# Reshaping a minibinder against a HigB toxin

The binder covered a surface of a bacterial HigB family toxin, from a type II toxin-antitoxin system, made of a few β-strands, a loop and the start of a helix. Aromatic and aliphatic side chains lay there among lysines and arginines. The binder, an 83-residue miniprotein, met them mainly with its helices 1, 4 and 5.

Target sequence: MRVIAKKILRDFWESHADCEQQLKAWFQEANKAEWKNPNEIKQEYPSASILNGNRIVFNIKGNNYRLIVKINYDYQMIWIRFIGTHSEYDKINATEI

Starting binder sequence: NAEDMARVLSISTRLFRGEKVSFEQRSFLRNLVKSGRAGKAASAVRRLVAILDKVRDAGISNESYLDDNSDVSPIFDEIEAAQ

Backbone model:
Amino acid sequence: MRVIAKKILRDFWESHADCEQQLKAWFQEANKAEWKNPNEIKQEYPSASILNGNRIVFNIKGNNYRLIVKINYDYQMIWIRFIGTHSEYDKINATEI
Amino acid sequence: NAEDMARVLSISTRLFRGEKVSFEQRSFLRNLVKSGRAGKAASAVRRLVAILDKVRDAGISNESYLDDNSDVSPIFDEIEAAQ
């Protein structure tokens, strides 16, 4: 699927080197993927959370980091909405960003 | 009208997938703004045209632009909302 934008992820892993390998692996998998619905994602990422508004929360490096995306399944586009630490995630509304 | 907005969505989808946008498609968007026919989507369509102009002037691909630009999701959201 088309992931928008790589720069958000790159800027984050350049300042958080401990998640670089796993964020790059996620990005490569998401680019290759043709996910048709949230259940297909949950099968590949069992710890992911399915939220309202076509949002998915991924866990990166265990529970240390959260990645929030909004997915347009019809157009096969993934919009990066948030990447941050667990504590930063607790301060936002994941369904509204 | 509904046909114009559907075409805006189609062109926008091509751009945000990193696909090529034809001269005819760019001209359509530019004329839609100039003629005042973009309606509620006018701001988003202006920003689409600005992106297409930047990409052309820089000699880069739409895909390369999208890899390095994180502030484009509001454009697509507004176009969808205008449908």

All structures and effects on binding described here were computed, not measured. In each round, a script mutated the current lead, the best binder so far, and the variant was compared with that lead.

## The hydrophobic patch and its charged rim

Round 1 combined E63K and F76R. The binder's E63, in helix 4, had formed a salt bridge with the target's R2, while F76, in helix 5, had packed against the target's M77 and W79. The pair was flagged as probably binding far more loosely than the current lead. No reliable complex emerged. Adding positive charge against a basic surface and removing a packing ring were both plausible causes.

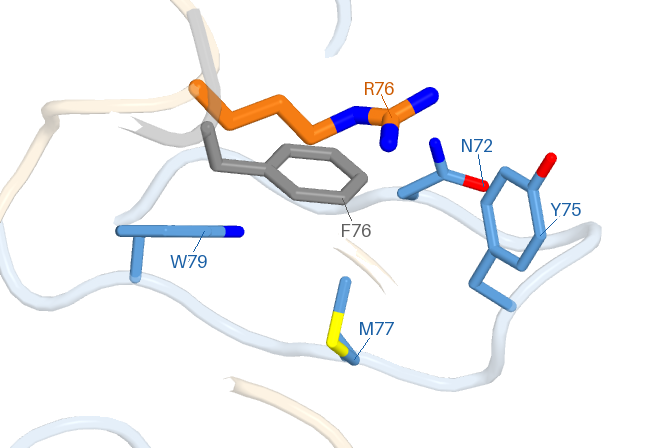
F76R near the target's N72, Y75, M77 and W79, with the old side chain gray, the new one orange and target residues blue. These views use one predicted model apiece and draw its polar contacts as dashes; some don't hold up in repeat predictions, and the text doesn't count them.

Round 2 tried D77S in helix 5, where the aspartate had paired with the target's K70 and R81. Predicted binding was impaired. The variant could not be placed with confidence, probably because a short, neutral serine could not replace a carboxylate between positive charges.

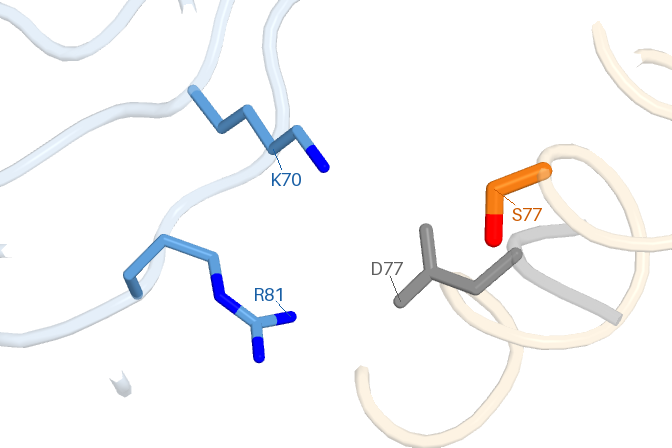
D77S beside the target's K70 and R81.

Round 3 made L9K and S70F. In helix 1, L9 had rested on the target's Y75, and the binder's loop residue S70 had lain against the target's I8. With both applied, binding was expected to drop sharply. The binding mode became uncertain, and either a charge beside the tyrosine or a bulky ring in the loop could have been responsible.

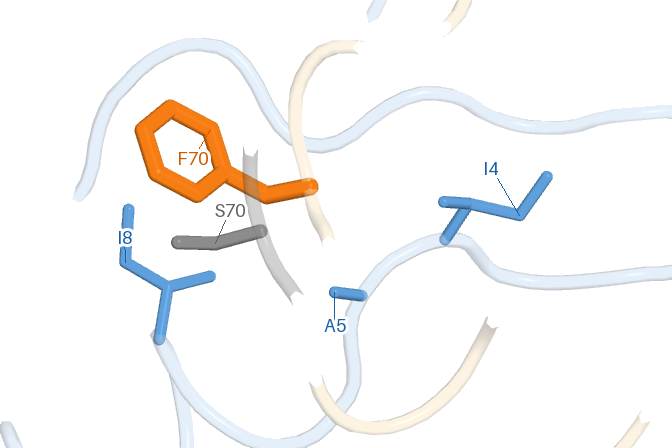
S70F near the target's I4, A5 and I8.

Round 4 paired F16W in helix 1 with S73Y in helix 5. Both original residues had packed on the target's W79. The combination was judged likely to be very detrimental to binding. No dependable pose was found, perhaps because enlarging both neighbors of the same tryptophan crowded it.

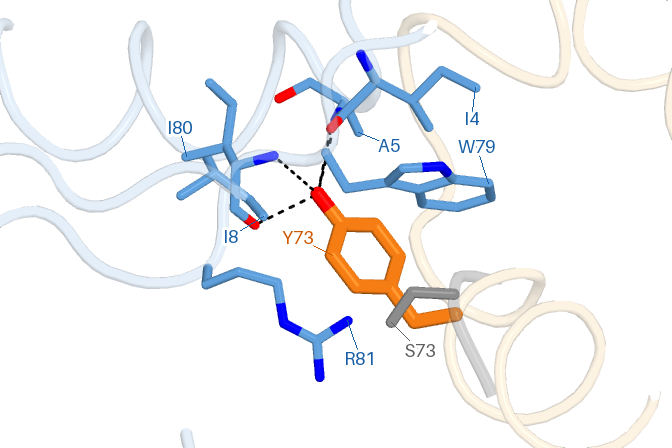
S73Y among the target's I4, A5, I8, W79, I80 and R81.

Round 5 tested T13V in helix 1, where the threonine had leaned on the target's Y75. The predicted effect on binding was strongly favorable, and the variant became the current lead. Valine packed on the same tyrosine. It has nearly the shape of threonine, with a methyl in place of the hydroxyl, so the gain probably came from presenting a fully nonpolar surface to the ring.

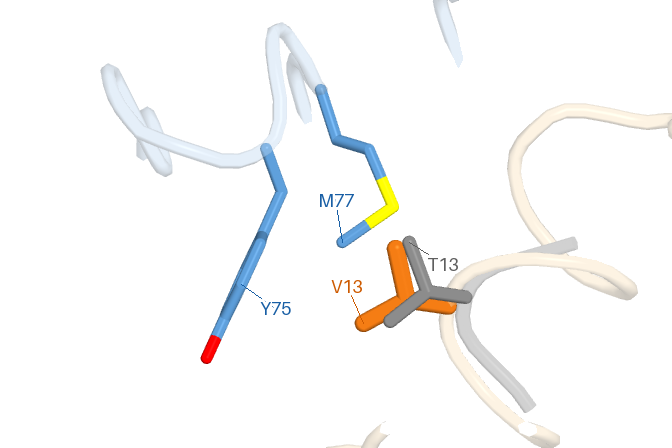
T13V beside the target's Y75 and M77.

Round 6 introduced F16L and D68P. The binder's F16 had packed on the target's W79, and D68, in helix 4, had made a salt bridge with the target's R10. In the prediction, this variant performed far worse than the current lead. It had no well-defined position on the target. Proline removed the charge and may have distorted the helix, though the leucine's part could not be separated out.

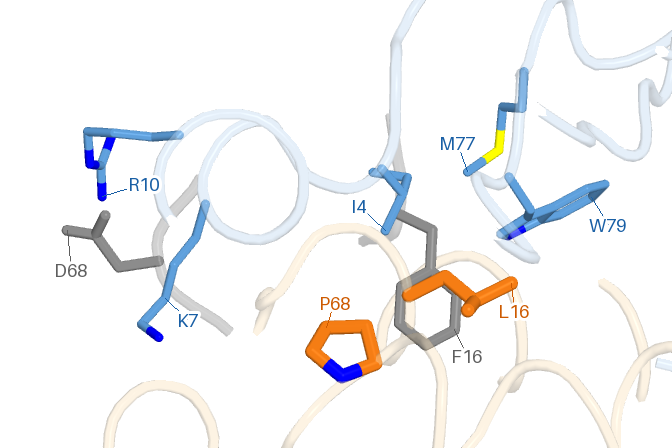
F16L and D68P with the target's I4, K7, R10, M77 and W79.

## Helix 4 and the polar contacts across the site

Round 7 made D67V. In the current lead, this helix 4 aspartate had formed a salt bridge with the target's R2 and a backbone-to-backbone hydrogen bond with its K7. The mutation was flagged as probably loosening binding. Valine kept the backbone bond but lost the salt bridge, suggesting that a branched, nonpolar side chain was a poor match for this basic stretch.

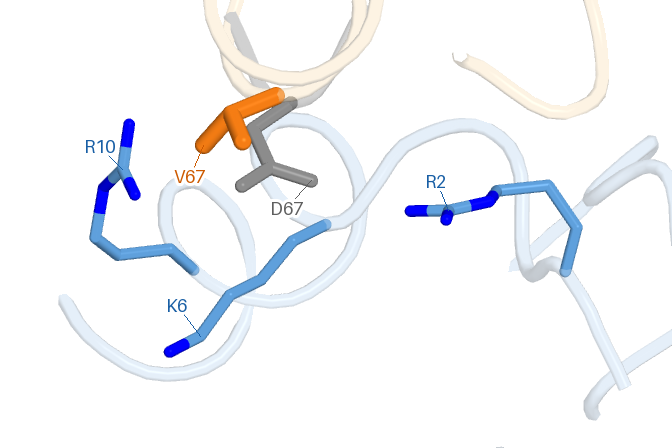
D67V near the target's R2, K6 and R10.

Round 8 combined E63D and L66Y, both in helix 4. E63 had held the target's R2 through packing, a salt bridge and a hydrogen bond involving the backbone, while L66 had only grazed the target's R2 and A5. Modelled binding was severely impaired. No trustworthy arrangement was obtained to explain this, although the tyrosine may have been too large or the aspartate too short.

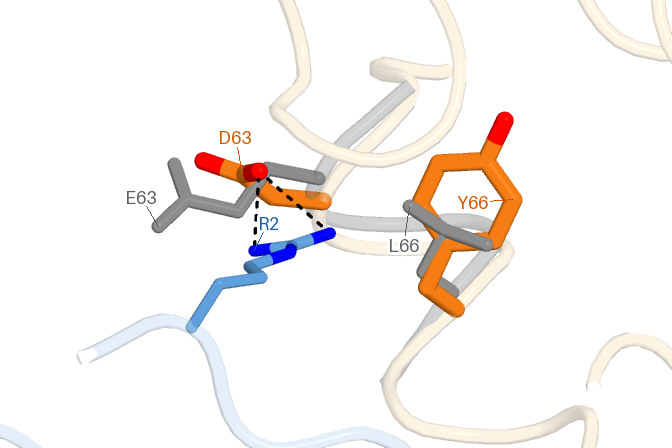
L66Y and E63D around the target's R2.

Round 9 paired D67I with F76Y. The binder's D67 had engaged the target's R2 and the backbone of K7, and F76 had packed on the target's Y75, M77 and W79. With these changes, binding was predicted to go down. Isoleucine made backbone hydrogen bonds to the target's K6 and K7 but, like valine, gave up the salt bridge. The new tyrosine stayed on the target's M77 and W79, left Y75 and hydrogen-bonded to N72, while the binder's E80 lost its own bond to that asparagine. The added polar contacts apparently did not repay the losses.

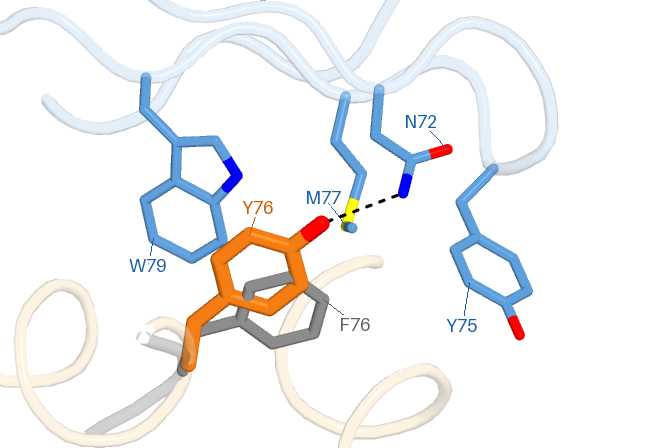
F76Y with the target's N72, Y75, M77 and W79.

Round 10 tried L9F and E80Q. In the current lead, L9 had just brushed the target's Y75, and E80, in helix 5, had hydrogen-bonded to the target's N72. Together the mutations appeared likely to be detrimental to binding. Phenylalanine packed on the tyrosine, but the binder's F76 lost contact with it, and glutamine made only a glancing contact with N72. One ring may simply have displaced another while a useful hydrogen bond disappeared.

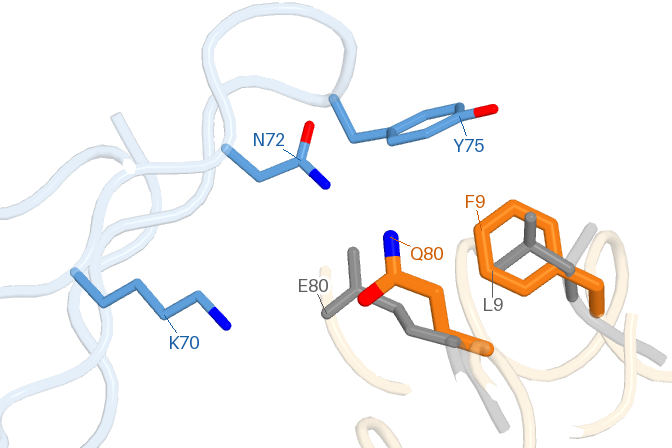
E80Q and L9F near the target's K70, N72 and Y75.

Round 11 made E63R and D67E. Both original residues had formed salt bridges with the target's R2, alongside backbone hydrogen bonds to R2 and K7, respectively. The computed effect on binding was essentially null, and the current lead was kept. The backbone bonds survived, but both salt bridges vanished and the new arginine sat near the like charge of R2. The contacts did not explain this tolerance, but it suggested that those salt bridges were not essential.

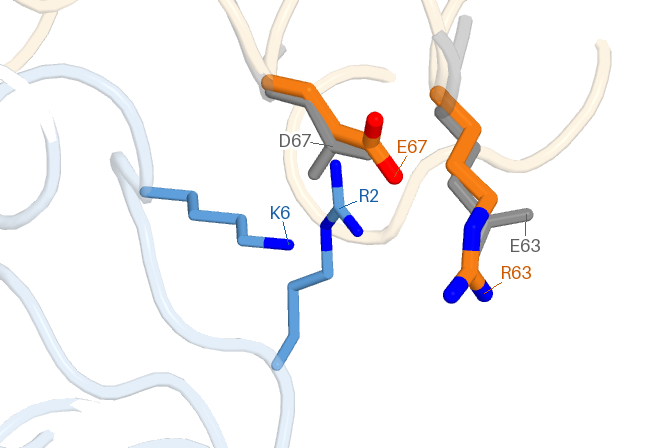
D67E and E63R beside the target's R2 and K6.

Round 12 combined D67E with E80R. The binder's D67 had contacted the target's R2 and K7, and E80 had bonded to its N72. Against the target, the variant was predicted to perform much worse than the current lead. It found no convincing pose. Because D67E had been tolerated with a different partner, suspicion fell on E80R, which reversed a charge facing a basic surface.

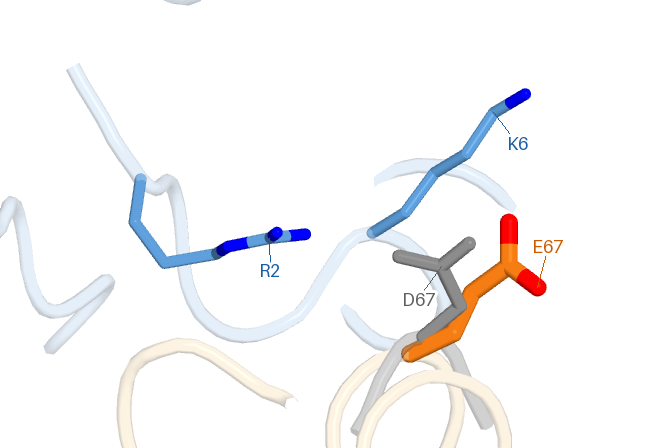
D67E near the target's R2 and K6.

## Around the target's I4, I8 and W79

Round 13 introduced F16D and D68Y, replacing the ring that had packed on the target's W79 and the acid that had paired with its R10. The pair was flagged as probably far looser in binding than the current lead. The complex could not be modelled reliably. A carboxylate in a hydrophobic patch and the removal of a salt bridge could each have been costly.

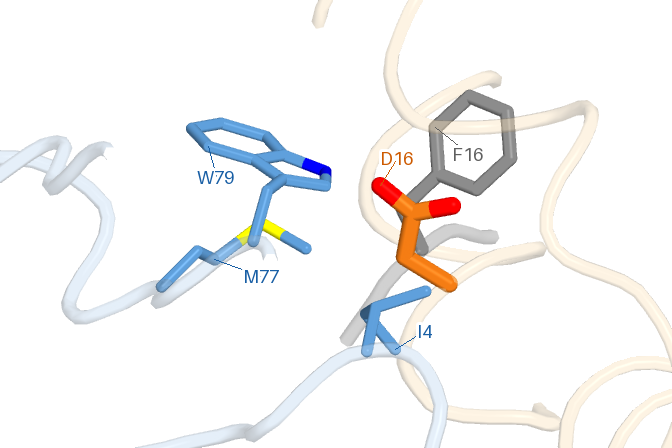
F16D facing the target's I4, M77 and W79.

Round 14 tested N69W and S73W. The binder's loop residue N69 had lightly touched the target's A5, and S73 had packed on the target's W79. Predicted binding was heavily impaired. Again no clear binding mode appeared. As in round 4, a large aromatic at binder position 73 may have lacked room, but neither round tested that alone.

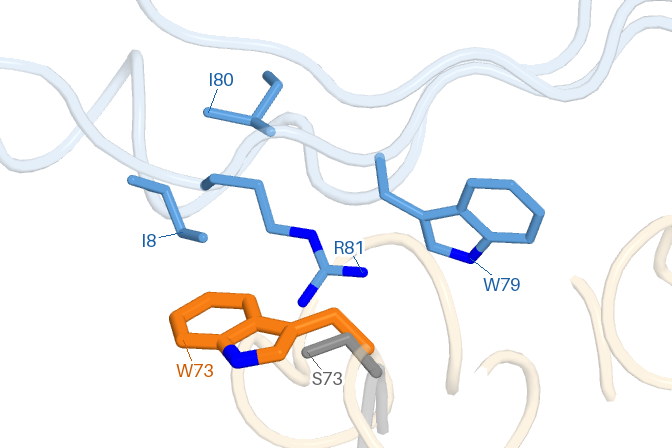
S73W among the target's I8, W79, I80 and R81.

Round 15 paired L66V with D77E. The binder's L66 had skimmed the target's R2 and A5, and D77, in this lead, had formed a salt bridge with the target's R81. With both applied, binding was expected to go up, and the variant became the current lead, retaining T13V. Valine packed on the target's I4, and glutamate kept the bridge to R81. Elsewhere, the binder's D67 gained packing on the target's K6 and S73 gained a hydrogen bond to R81, while E63 lost its salt bridge to R2. A closer nonpolar fit or a longer acid could have helped, so neither mutation earned sole credit.

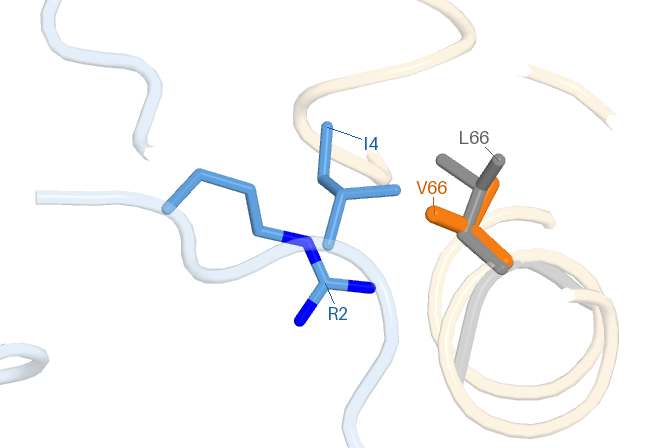
L66V beside the target's R2 and I4.

Round 16 made S70D in the binder's loop, where serine had lain against the target's I8. The change was judged likely to be detrimental to binding. Aspartate still packed on I8 and gained no salt bridge, so it probably paid for placing a charge against a nonpolar side chain.

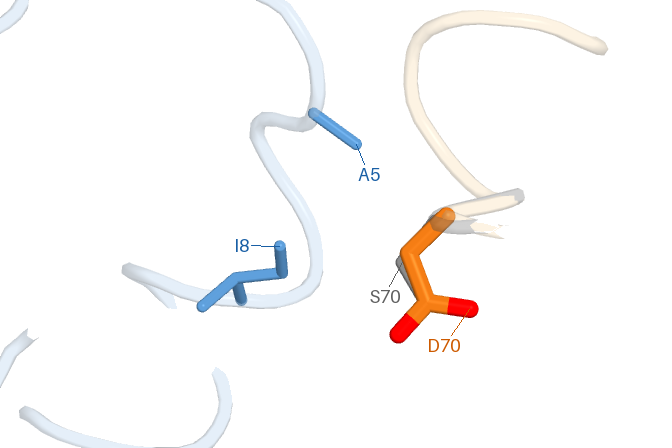
S70D near the target's A5 and I8.

Round 17 combined F16I and S73E. Both original residues had packed on the target's W79, and S73 had also hydrogen-bonded to its R81. The predicted effect on binding was favorable, and the variant became the current lead. Isoleucine packed on the target's I4, M77 and W79 and made a backbone hydrogen bond with R2. Glutamate stayed against W79 and formed a salt bridge with R81.

Nearby, the binder's V13 reached the target's M77, D68 packed on K7, and E77 added a salt bridge to K70. The binder's R17 lost its contacts with the target's M77 and the backbone of Q76, and D67 lost its packing on K6. Broader hydrophobic contact and better charge pairing probably outweighed these losses, though the mutations were not tested separately.

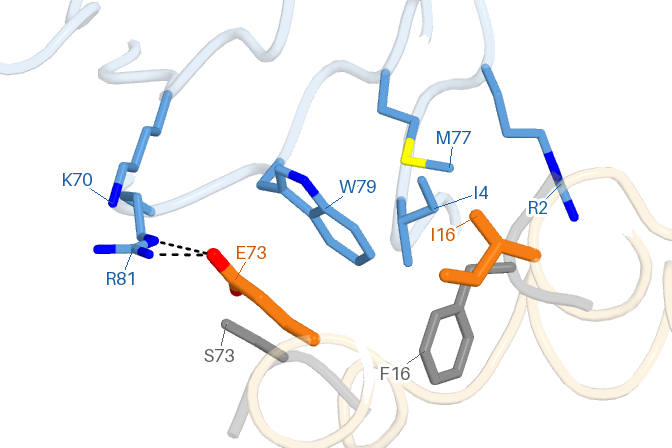
F16I and S73E with the target's R2, I4, K70, M77, W79 and R81.

## The surface as a whole

The best design carried T13V, F16I, L66V, S73E and D77E. It was predicted to bind far better than the starting binder, with a confidently modelled interface.

Final binder sequence: NAEDMARVLSISVRLIRGEKVSFEQRSFLRNLVKSGRAGKAASAVRRLVAILDKVRDAGISNESYVDDNSDVEPIFEEIEAAQ

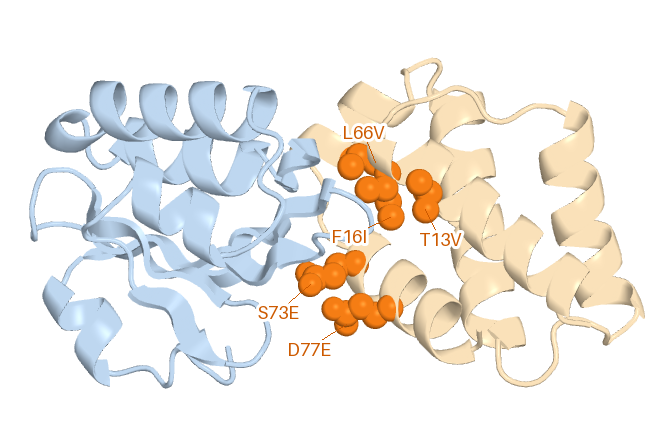
The whole final complex, with the target pale blue, the binder pale orange and side chains that differ from the start shown as orange spheres.

The predictions favored a nonpolar center ringed by acids. The target's I4, Y75, M77 and W79 were covered by the binder's L9, V13, I16, V66, V72 and F76. Compact, branched hydrophobic side chains suited positions 13, 16 and 66, although only valine at 13 was shown to help by itself.

At the rim, the predictions favored glutamates at binder positions 73 and 77 for the target's R81, with the latter also reaching K70. The binder's D68 paired with the target's R10, E80 hydrogen-bonded to N72, and an acid at position 67 suited the stretch around R2 and K7. Position 63 appeared more tolerant of charge.

The clearest things to avoid were removing the acid at binder position 77, putting valine at 67 and placing aspartate at 70 against the target's I8. Paired mutations also argued, less firmly, against large aromatics at 66, 69, 70 and 73, charges at 9, 16 and 76, and giving up the acids at 68 and 80.